The binder covers a mostly helical surface on the adhesion protein FadA from Algoriphagus, along with the short loop between the helices. Leucine, isoleucine and aromatic side chains lie here among charged and polar ones.

Target sequence: MKRLSLILGIFTALLFSTARVNSAYAQTESSSTKKEIKEEQKVQKAKVKLEKSRLKLSKTKDKYNSKLSKFEKNNSAGRLSPNDISKSTKALEKQRKAIEKLQKQISGLEAFLKESGEMI

Starting design, an 81-residue minibinder: SVALILSAFRRWVERYSRAPKRDNRSYQRAISQLAGRLTGTPGEEVEEVLRLMAEEDPKYAKEVAEEYEKQLEFLKQVKKF

Co-folded model of the target and the binder:
Amino acid sequence: MKRLSLILGIFTALLFSTARVNSAYAQTESSSTKKEIKEEQKVQKAKVKLEKSRLKLSKTKDKYNSKLSKFEKNNSAGRLSPNDISKSTKALEKQRKAIEKLQKQISGLEAFLKESGEMI
Amino acid sequence: SVALILSAFRRWVERYSRAPKRDNRSYQRAISQLAGRLTGTPGEEVEEVLRLMAEEDPKYAKEVAEEYEKQLEFLKQVKKF
């Protein structure tokens, strides 16, 4: 009875040790796989943000070009006061700066994706 | 057209030679509108128009030319994207 109880204790300890070793392997593989998944998620987030930023840039450029065309048309027809010109040029400059910021963000995302081996 | 711009310039000069700067808003509006029309005019024609304005009234022509250069500089800095 004492020897059977000792054998059961050893067998339980061996199963527990085997489970810990398997857990260590699973943790190692899980940690390596987690790193790969995290890097892939970072790449996918960059791709999504790049696509969204390119769409926003296209829409913002269209709005800017439309406002600029209207400004040029009205100004060349002699329709604008000094106050109208000041308001329009200030608004155009603000929107131009927003476009430049978007272009810089897009360039950064493209550089990141190129370094990651992704197509732009 | 060149003729319409010169006609507007002459009317503006006549108005303000009689009562200089009594209505500064109207004066500045006229300068801005003449300069604006010049930004829509081909550059070779602009040079001719400014020259003819300067022959008629060099003081008022200078004010138009300065405003034109200011507006043109803004337009050159603005990019179409």

At the start, binder helix 2 meets the target around its loop, at Gly78, Ser81 and Pro82. Binder helix 4 and the tail after it lie along the target's helices, reaching residues that include Tyr64, Leu68, Phe71, Leu92 and Arg96.

All structures and changes in binding described here come from computation, and none from measurement. Each round makes one or two swaps in the working design, the best binder so far, and is compared with it. Swaps carry forward only where stated.

## Round 1: position 36

The swap p.Gly36Ala adds a methyl group in helix 2, where the glycine just grazes target Asn75 and Ser76. The result is a large predicted loss. The variant cannot be placed reliably on the target, so it is only an inference that this close approach leaves no room for a side chain.

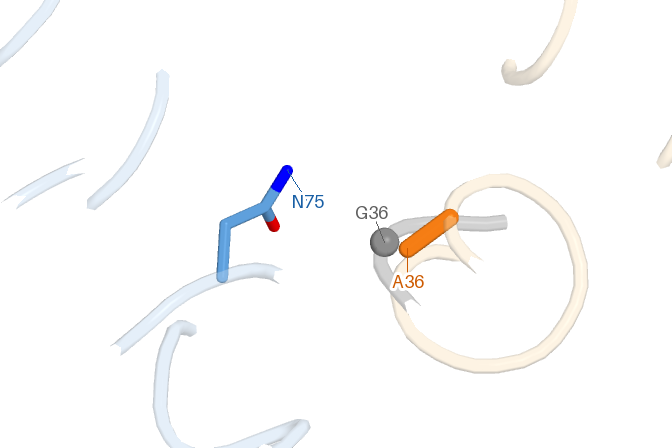
Close-up of p.Gly36Ala by target Asn75, with the old residue in gray, the new one in orange and the target in blue. Each close-up shows one of several predicted models, with close polar atoms joined by dashes; the text goes by what most predictions agree on, which may be fewer bonds.

## Round 2: positions 37 and 74

Here p.Arg37Phe replaces a helix 2 arginine that brushes target Asn75 through Gly78, and p.Phe74Tyr alters a helix 4 ring resting on target Thr89 and Leu92. Predicted binding is weaker, and no dependable binding arrangement emerges. Burying the tyrosine hydroxyl may be costly, or a rigid ring may fit poorly by the loop.

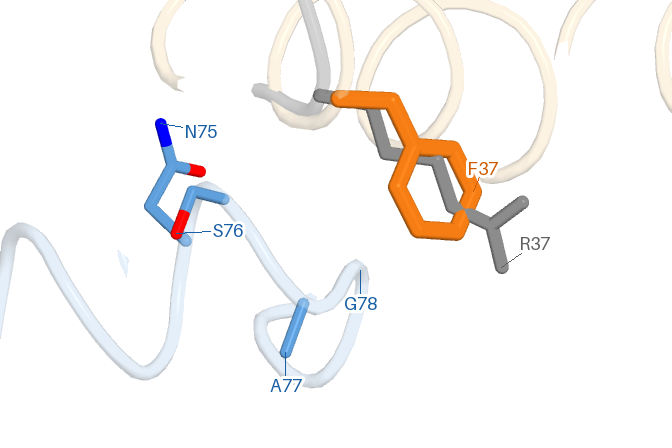
The p.Arg37Phe swap with target Asn75, Ser76, Ala77 and Gly78.

## Round 3: positions 39 and 40

In helix 2, p.Thr39Ser and p.Gly40His change residues that lightly touch target Asn75 and Ser76, respectively. The pair is predicted to be harmless, with no gain. Binder His40 lies against target Glu72, Asn75 and Ser76 and hydrogen bonds to that asparagine, while binder Arg37 bonds to the backbone of target Ala77. Binder Leu75 leaves target Phe71, which may offset these additions.

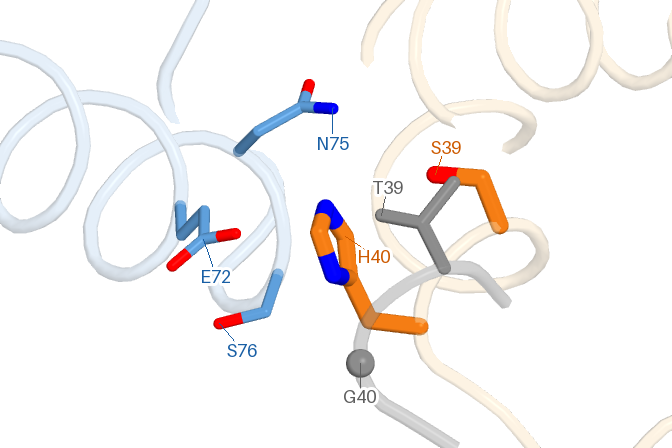
The p.Gly40His and p.Thr39Ser swaps beside target Glu72, Asn75 and Ser76.

## Round 4: positions 77 and 81

This round combines p.Gln77Arg in helix 4 with p.Phe81Ile at the chain's end. The glutamine skims target Arg96. The phenylalanine contacts target Lys61, Tyr64, Arg96 and Ile99, and its backbone hydrogen bonds to target Asn65.

The variant ranks higher, and both swaps enter the working design. Binder Arg77 forms a salt bridge with target Glu93, despite lying against the like-charged target Arg96. Binder Ile81 keeps target Tyr64, Arg96 and Ile99, and the backbone of binder Val78 gains a hydrogen bond to target Tyr64. The new charge pair is a plausible cause, but neither swap is tested alone.

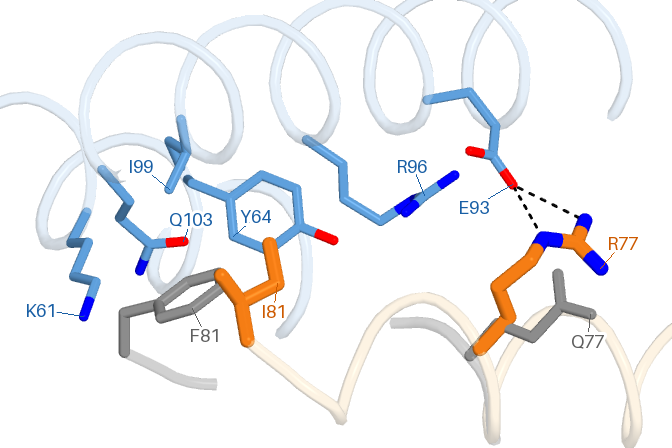
The p.Phe81Ile and p.Gln77Arg swaps among target Lys61, Tyr64, Glu93, Arg96 and Ile99, with the old binder overlaid on the new pose.

## Round 5: position 71

With p.Gln71Asn, a helix 4 amide that hydrogen bonds to target Asn75 becomes one carbon shorter. This is predicted to weaken binding. The bond survives, but binder Arg29 loses target Pro82 and binder Leu75 loses target Glu72. Keeping the bond with a shorter reach may pull the binder out of position.

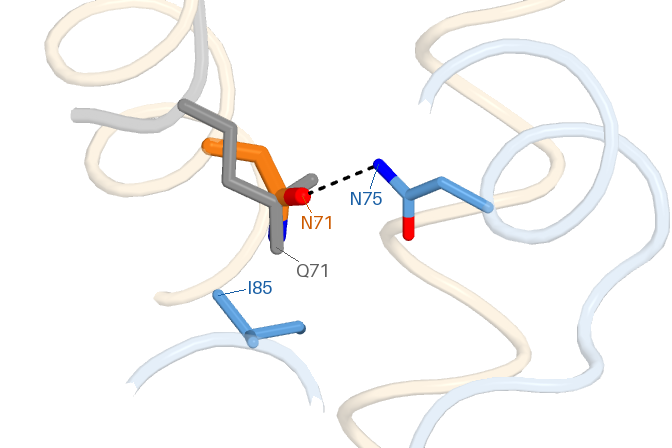
The p.Gln71Asn swap near target Asn75 and Ile85.

## Round 6: positions 74 and 79

Both p.Phe74Ile and p.Lys79Leu fall in helix 4. In the working design, the ring touches target Phe71, Thr89, Leu92 and Glu93, and the lysine forms a salt bridge with target Glu72. Together the swaps give a predicted loss. Binder Ile74 retains only target Thr89, and binder Leu79 trades the salt bridge for contact with target Leu68. Reduced packing, the lost charge pair or both could be responsible.

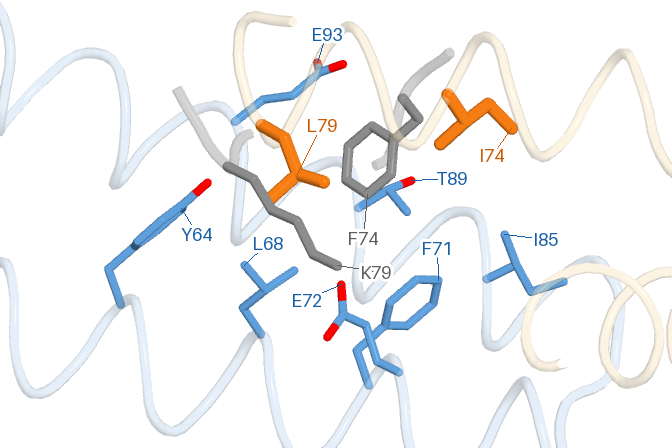
The p.Phe74Ile and p.Lys79Leu swaps amid target residues including Leu68, Phe71, Glu72 and Thr89.

## Round 7: positions 79 and 81

The swap p.Lys79Asn replaces the partner of target Glu72, while p.Ile81Arg replaces the residue lying on target Tyr64, Arg96 and Ile99. Predicted binding is far weaker. Neither new residue holds a lasting contact. Asparagine lacks the charge for a salt bridge, and arginine may be repelled by target Arg96.

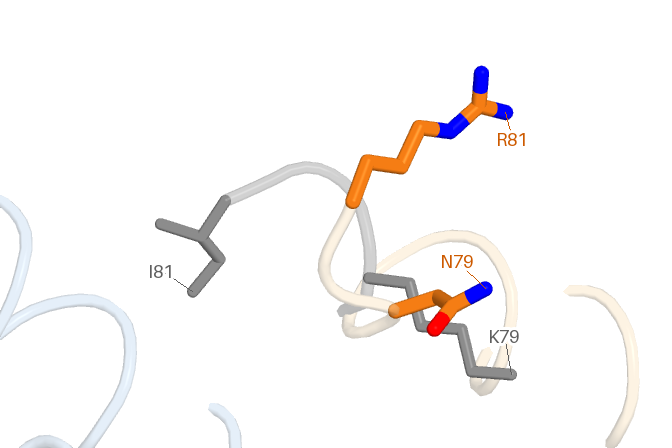
The p.Ile81Arg and p.Lys79Asn swaps, with the old binder overlaid on the new pose.

## Round 8: positions 32 and 75

Next come p.Ser32Glu, at a helix 2 serine against target Pro82, and p.Leu75Phe, at a helix 4 leucine against target Phe71 and Glu72. The variant ranks far lower. Binder Glu32 meets target Ile85 instead of the proline, and binder Phe75 adds target Leu68 to the leucine's partners. The contacts do not explain so large a drop, though a charge beside a nonpolar side chain may contribute.

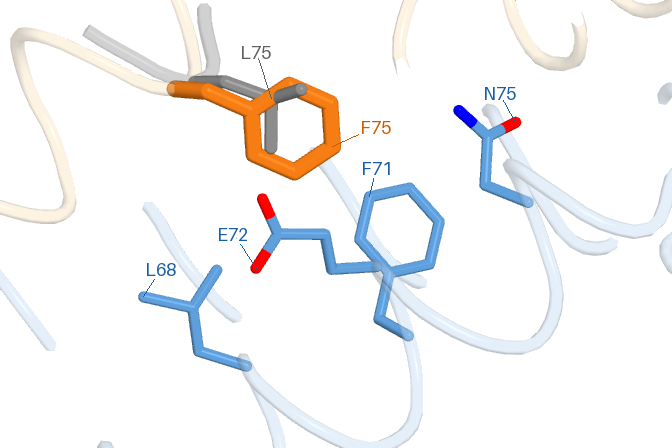
The p.Leu75Phe swap with target Leu68, Phe71, Glu72 and Asn75.

## Round 9: positions 33 and 74

In helix 2, p.Gln33Leu replaces an amide that rests on target Gly78 and hydrogen bonds to its backbone. With it, p.Phe74Tyr again alters the ring, now against target Phe71, Thr89, Leu92 and Glu93. The pair is predicted to be very harmful, and its placement on the target is uncertain. A leucine side chain cannot make that hydrogen bond. Tyrosine is also suspect, since both variants carrying it fare worse, but neither isolates it.

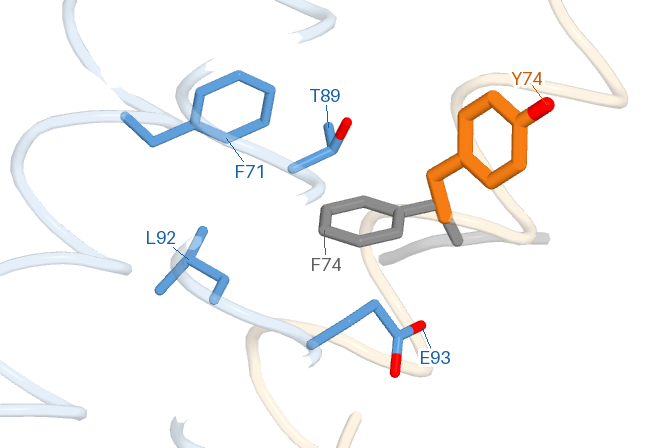
The p.Phe74Tyr swap overlaid on the earlier design's pose, with target Phe71, Thr89, Leu92 and Glu93.

## Round 10: positions 29 and 78

Here p.Arg29Gln changes a helix 2 residue lying on target Ser81 and Pro82. Its companion, p.Val78Ile, enlarges a helix 4 residue that touches target Leu68 and Arg96 and bonds through its backbone to target Tyr64. The outcome is a predicted loss. Binder Gln29 keeps the same partners and binder Ile78 adds packing against target Tyr64, Leu92 and Glu93, but binder Phe74 loses target Phe71. The added bulk may unsettle the neighboring ring.

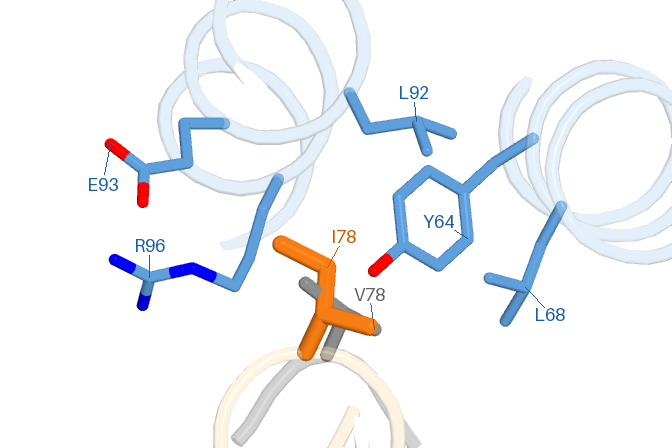
The p.Val78Ile swap among target Tyr64, Leu68, Leu92, Glu93 and Arg96.

## Round 11: position 79

On its own, p.Lys79Arg changes the positive group paired with target Glu72. Predicted binding is about the same, so lysine stays. Arginine makes the same salt bridge, suggesting that either residue serves in this setting.

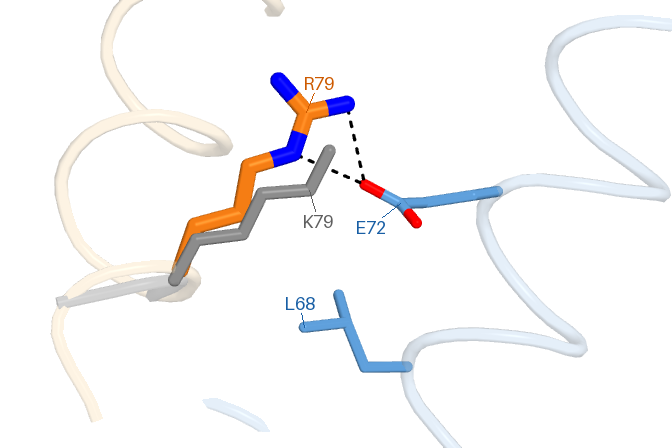
The p.Lys79Arg swap beside target Leu68 and Glu72.

## Round 12: positions 29 and 78

The swaps p.Arg29Ile and p.Val78Leu revisit the arginine on target Ser81 and Pro82 and the valine on target Leu68 and Arg96. They are predicted to strengthen binding, and both carry forward.

Binder Ile29 keeps the arginine's partners. Binder Leu78 sits against target Leu68, Leu92 and Glu93 with its backbone bond intact, while binder Phe74 gives up target Leu92 and Glu93 for Ile85. Leucine branches farther from the backbone than valine or isoleucine and may suit both the helix and this patch better. A nonpolar residue against the proline could also account for the gain.

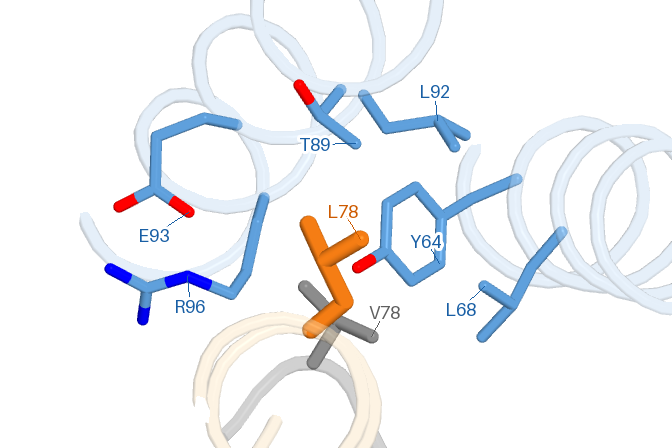
The p.Val78Leu swap among target Tyr64, Leu68, Thr89, Leu92, Glu93 and Arg96.

## Round 13: position 79

Now p.Lys79Arg is made beside binder Leu78, with the lysine still paired to target Glu72. This time it gives a predicted gain and joins the working design. Arginine keeps the same salt bridge, so the contacts do not explain the difference from round 11. The intervening swaps may have altered the geometry in arginine's favor.

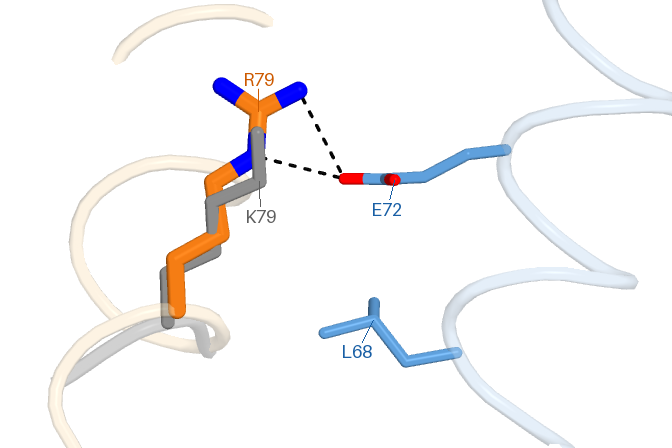
The p.Lys79Arg swap with target Leu68 and Glu72.

## Round 14: positions 32 and 78

This round pairs p.Ser32Phe, at the serine on target Pro82, with p.Leu78Ile, at the leucine on target Leu68 and Leu92. The variant ranks lower. Binder Phe32 adds target Ile85, binder Ile78 exchanges target Leu92 for Arg96, and binder Phe74 moves from target Phe71 and Ile85 to Leu92. Both Ile78 variants thus separate that ring from target Phe71, a possible shared cause, although the new phenylalanine may also crowd the site.

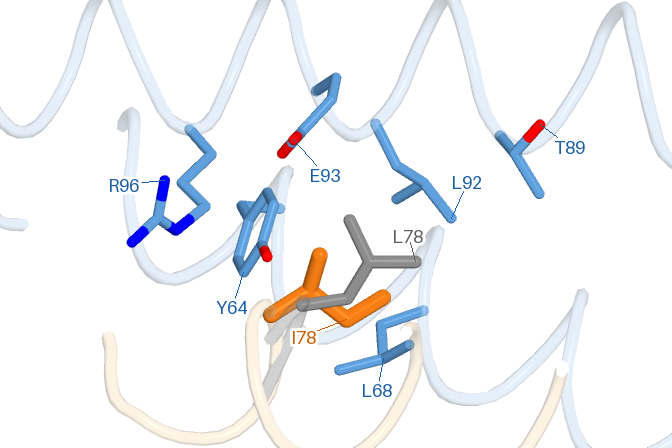
The p.Leu78Ile swap amid target residues including Tyr64, Leu68, Leu92 and Arg96.

## Round 15: positions 67 and 80

Neither p.Glu67Ala in helix 4 nor p.Lys80His in the tail replaces a residue with a lasting target contact in the working design. The ranking hardly moves. Binder Ala67 stays clear and binder His80 only grazes target Arg96, probably too lightly to matter.

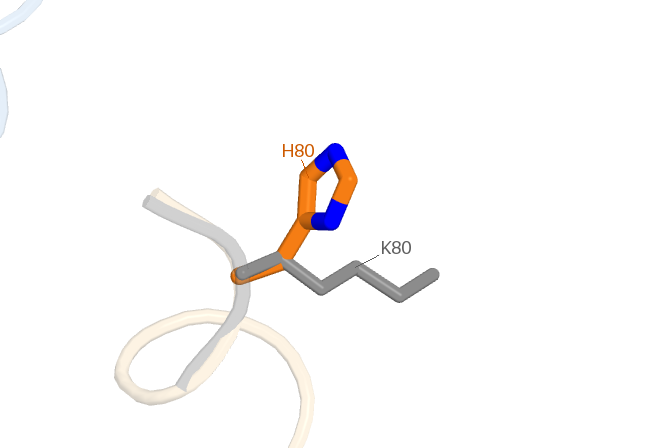
The p.Lys80His swap, with no target residue near enough to draw.

## Round 16: positions 19 and 42

The swaps p.Ala19Ser and p.Pro42Ser alter binder loop residues that do not engage the target. They are predicted to be harmless. Neither serine finds a partner, which likely explains the lack of change.

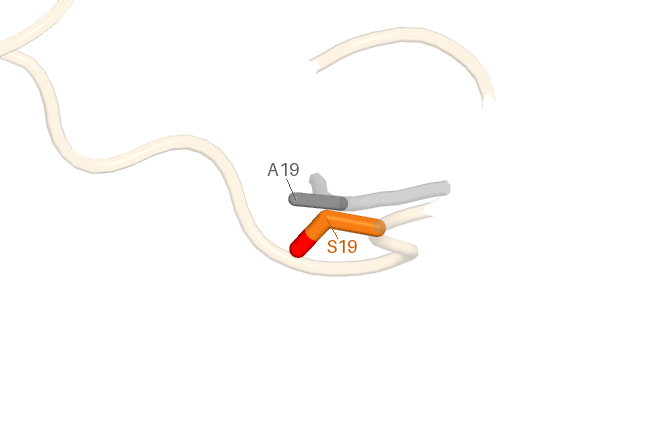
Close-up of the binder around p.Ala19Ser.

## Round 17: positions 14 and 44

Together, p.Glu14Arg in helix 1 and p.Glu44Ala in helix 3 replace acidic residues outside the interface. Predicted binding is essentially unchanged. The new residues also stay off the target, suggesting that charge at these sites matters little.

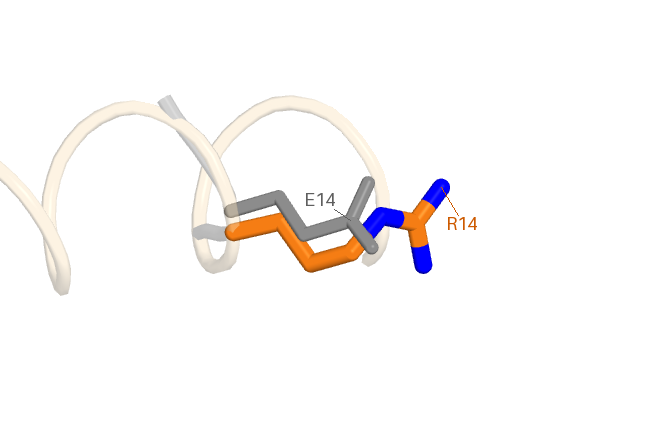
Close-up of the binder around p.Glu14Arg.

## Round 18: positions 32 and 78

Here p.Ser32Leu enlarges the residue on target Pro82, and p.Leu78Arg puts a charge where leucine meets target Leu68 and Leu92. A large predicted loss follows. The binder shifts, neither new residue keeps a stable contact, and binder Gln33 and Arg37 let go of target Gly78. Arginine probably suits the nonpolar patch poorly, but every variant with a larger residue at binder position 32 also ranks lower.

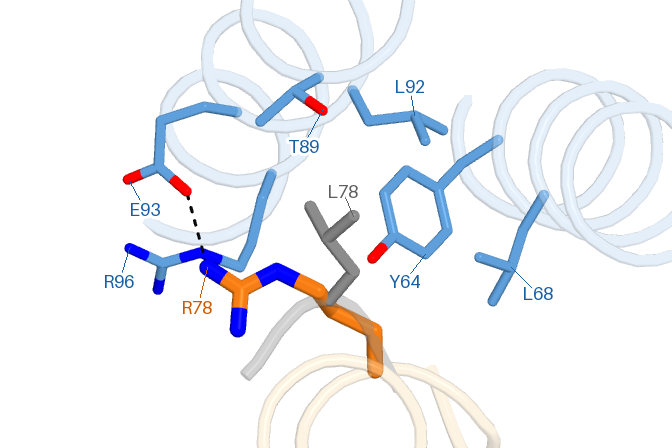
The p.Leu78Arg swap with target residues including Tyr64, Leu68, Leu92 and Arg96.

## Round 19: position 60

The swap p.Tyr60Ala removes a helix 4 ring that has no regular partner on the target. The variant ranks about level with the working design. Alanine makes no contact either, so the ring appears dispensable for predicted binding.

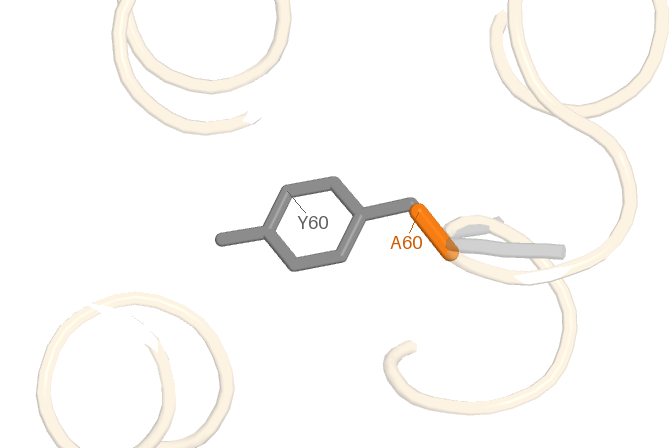
Close-up of the binder around p.Tyr60Ala.

## The resulting design

The best design is the one from round 13, carrying p.Arg29Ile, p.Gln77Arg, p.Val78Leu, p.Lys79Arg and p.Phe81Ile. It ranks far higher than the start, and its interface is modelled with confidence.

Final sequence: SVALILSAFRRWVERYSRAPKRDNRSYQIAISQLAGRLTGTPGEEVEEVLRLMAEEDPKYAKEVAEEYEKQLEFLKRLRKI

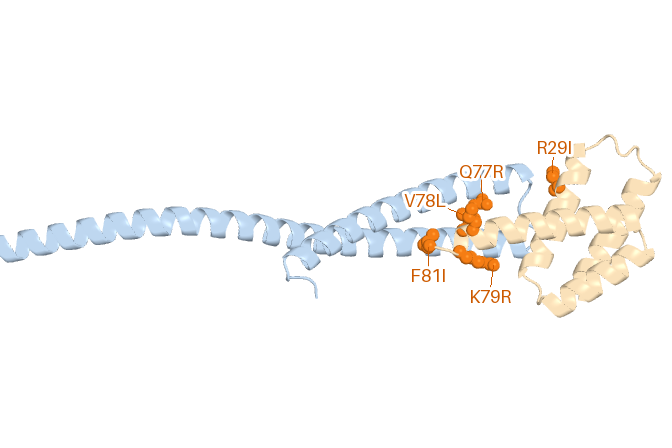
The whole final complex, with the target in pale blue, the binder in pale orange and side chains that differ from the start as orange spheres.

## What this target wants

The predictions favor a nonpolar face along binder helix 4 and its tail. Binder Phe74 covers target Phe71, Ile85 and Thr89, binder Leu75 meets target Phe71 and Glu72, binder Leu78 lies on target Leu68 and Leu92, and binder Ile81 rests on target Tyr64 and Arg96. Long polar side chains flank this face: binder Arg77 and Arg79 pair with target Glu93 and Glu72, respectively, and binder Gln71 reaches target Asn75.

On helix 2, they favor keeping Ser32 and Gly36 small, with binder Ile29 against target Ser81 and Pro82 and binder Gln33 and Arg37 at target Gly78.

Single swaps argue against alanine at binder position 36 and asparagine at 71. Paired swaps argue, less specifically, against bulk at 32, nonpolar replacements at 33, 37 or 79, asparagine at 79, tyrosine or isoleucine at 74, phenylalanine at 75, isoleucine at 78, and arginine at 78 or 81. Swaps away from the interface change little, and extra contacts alone do not reliably improve predicted binding.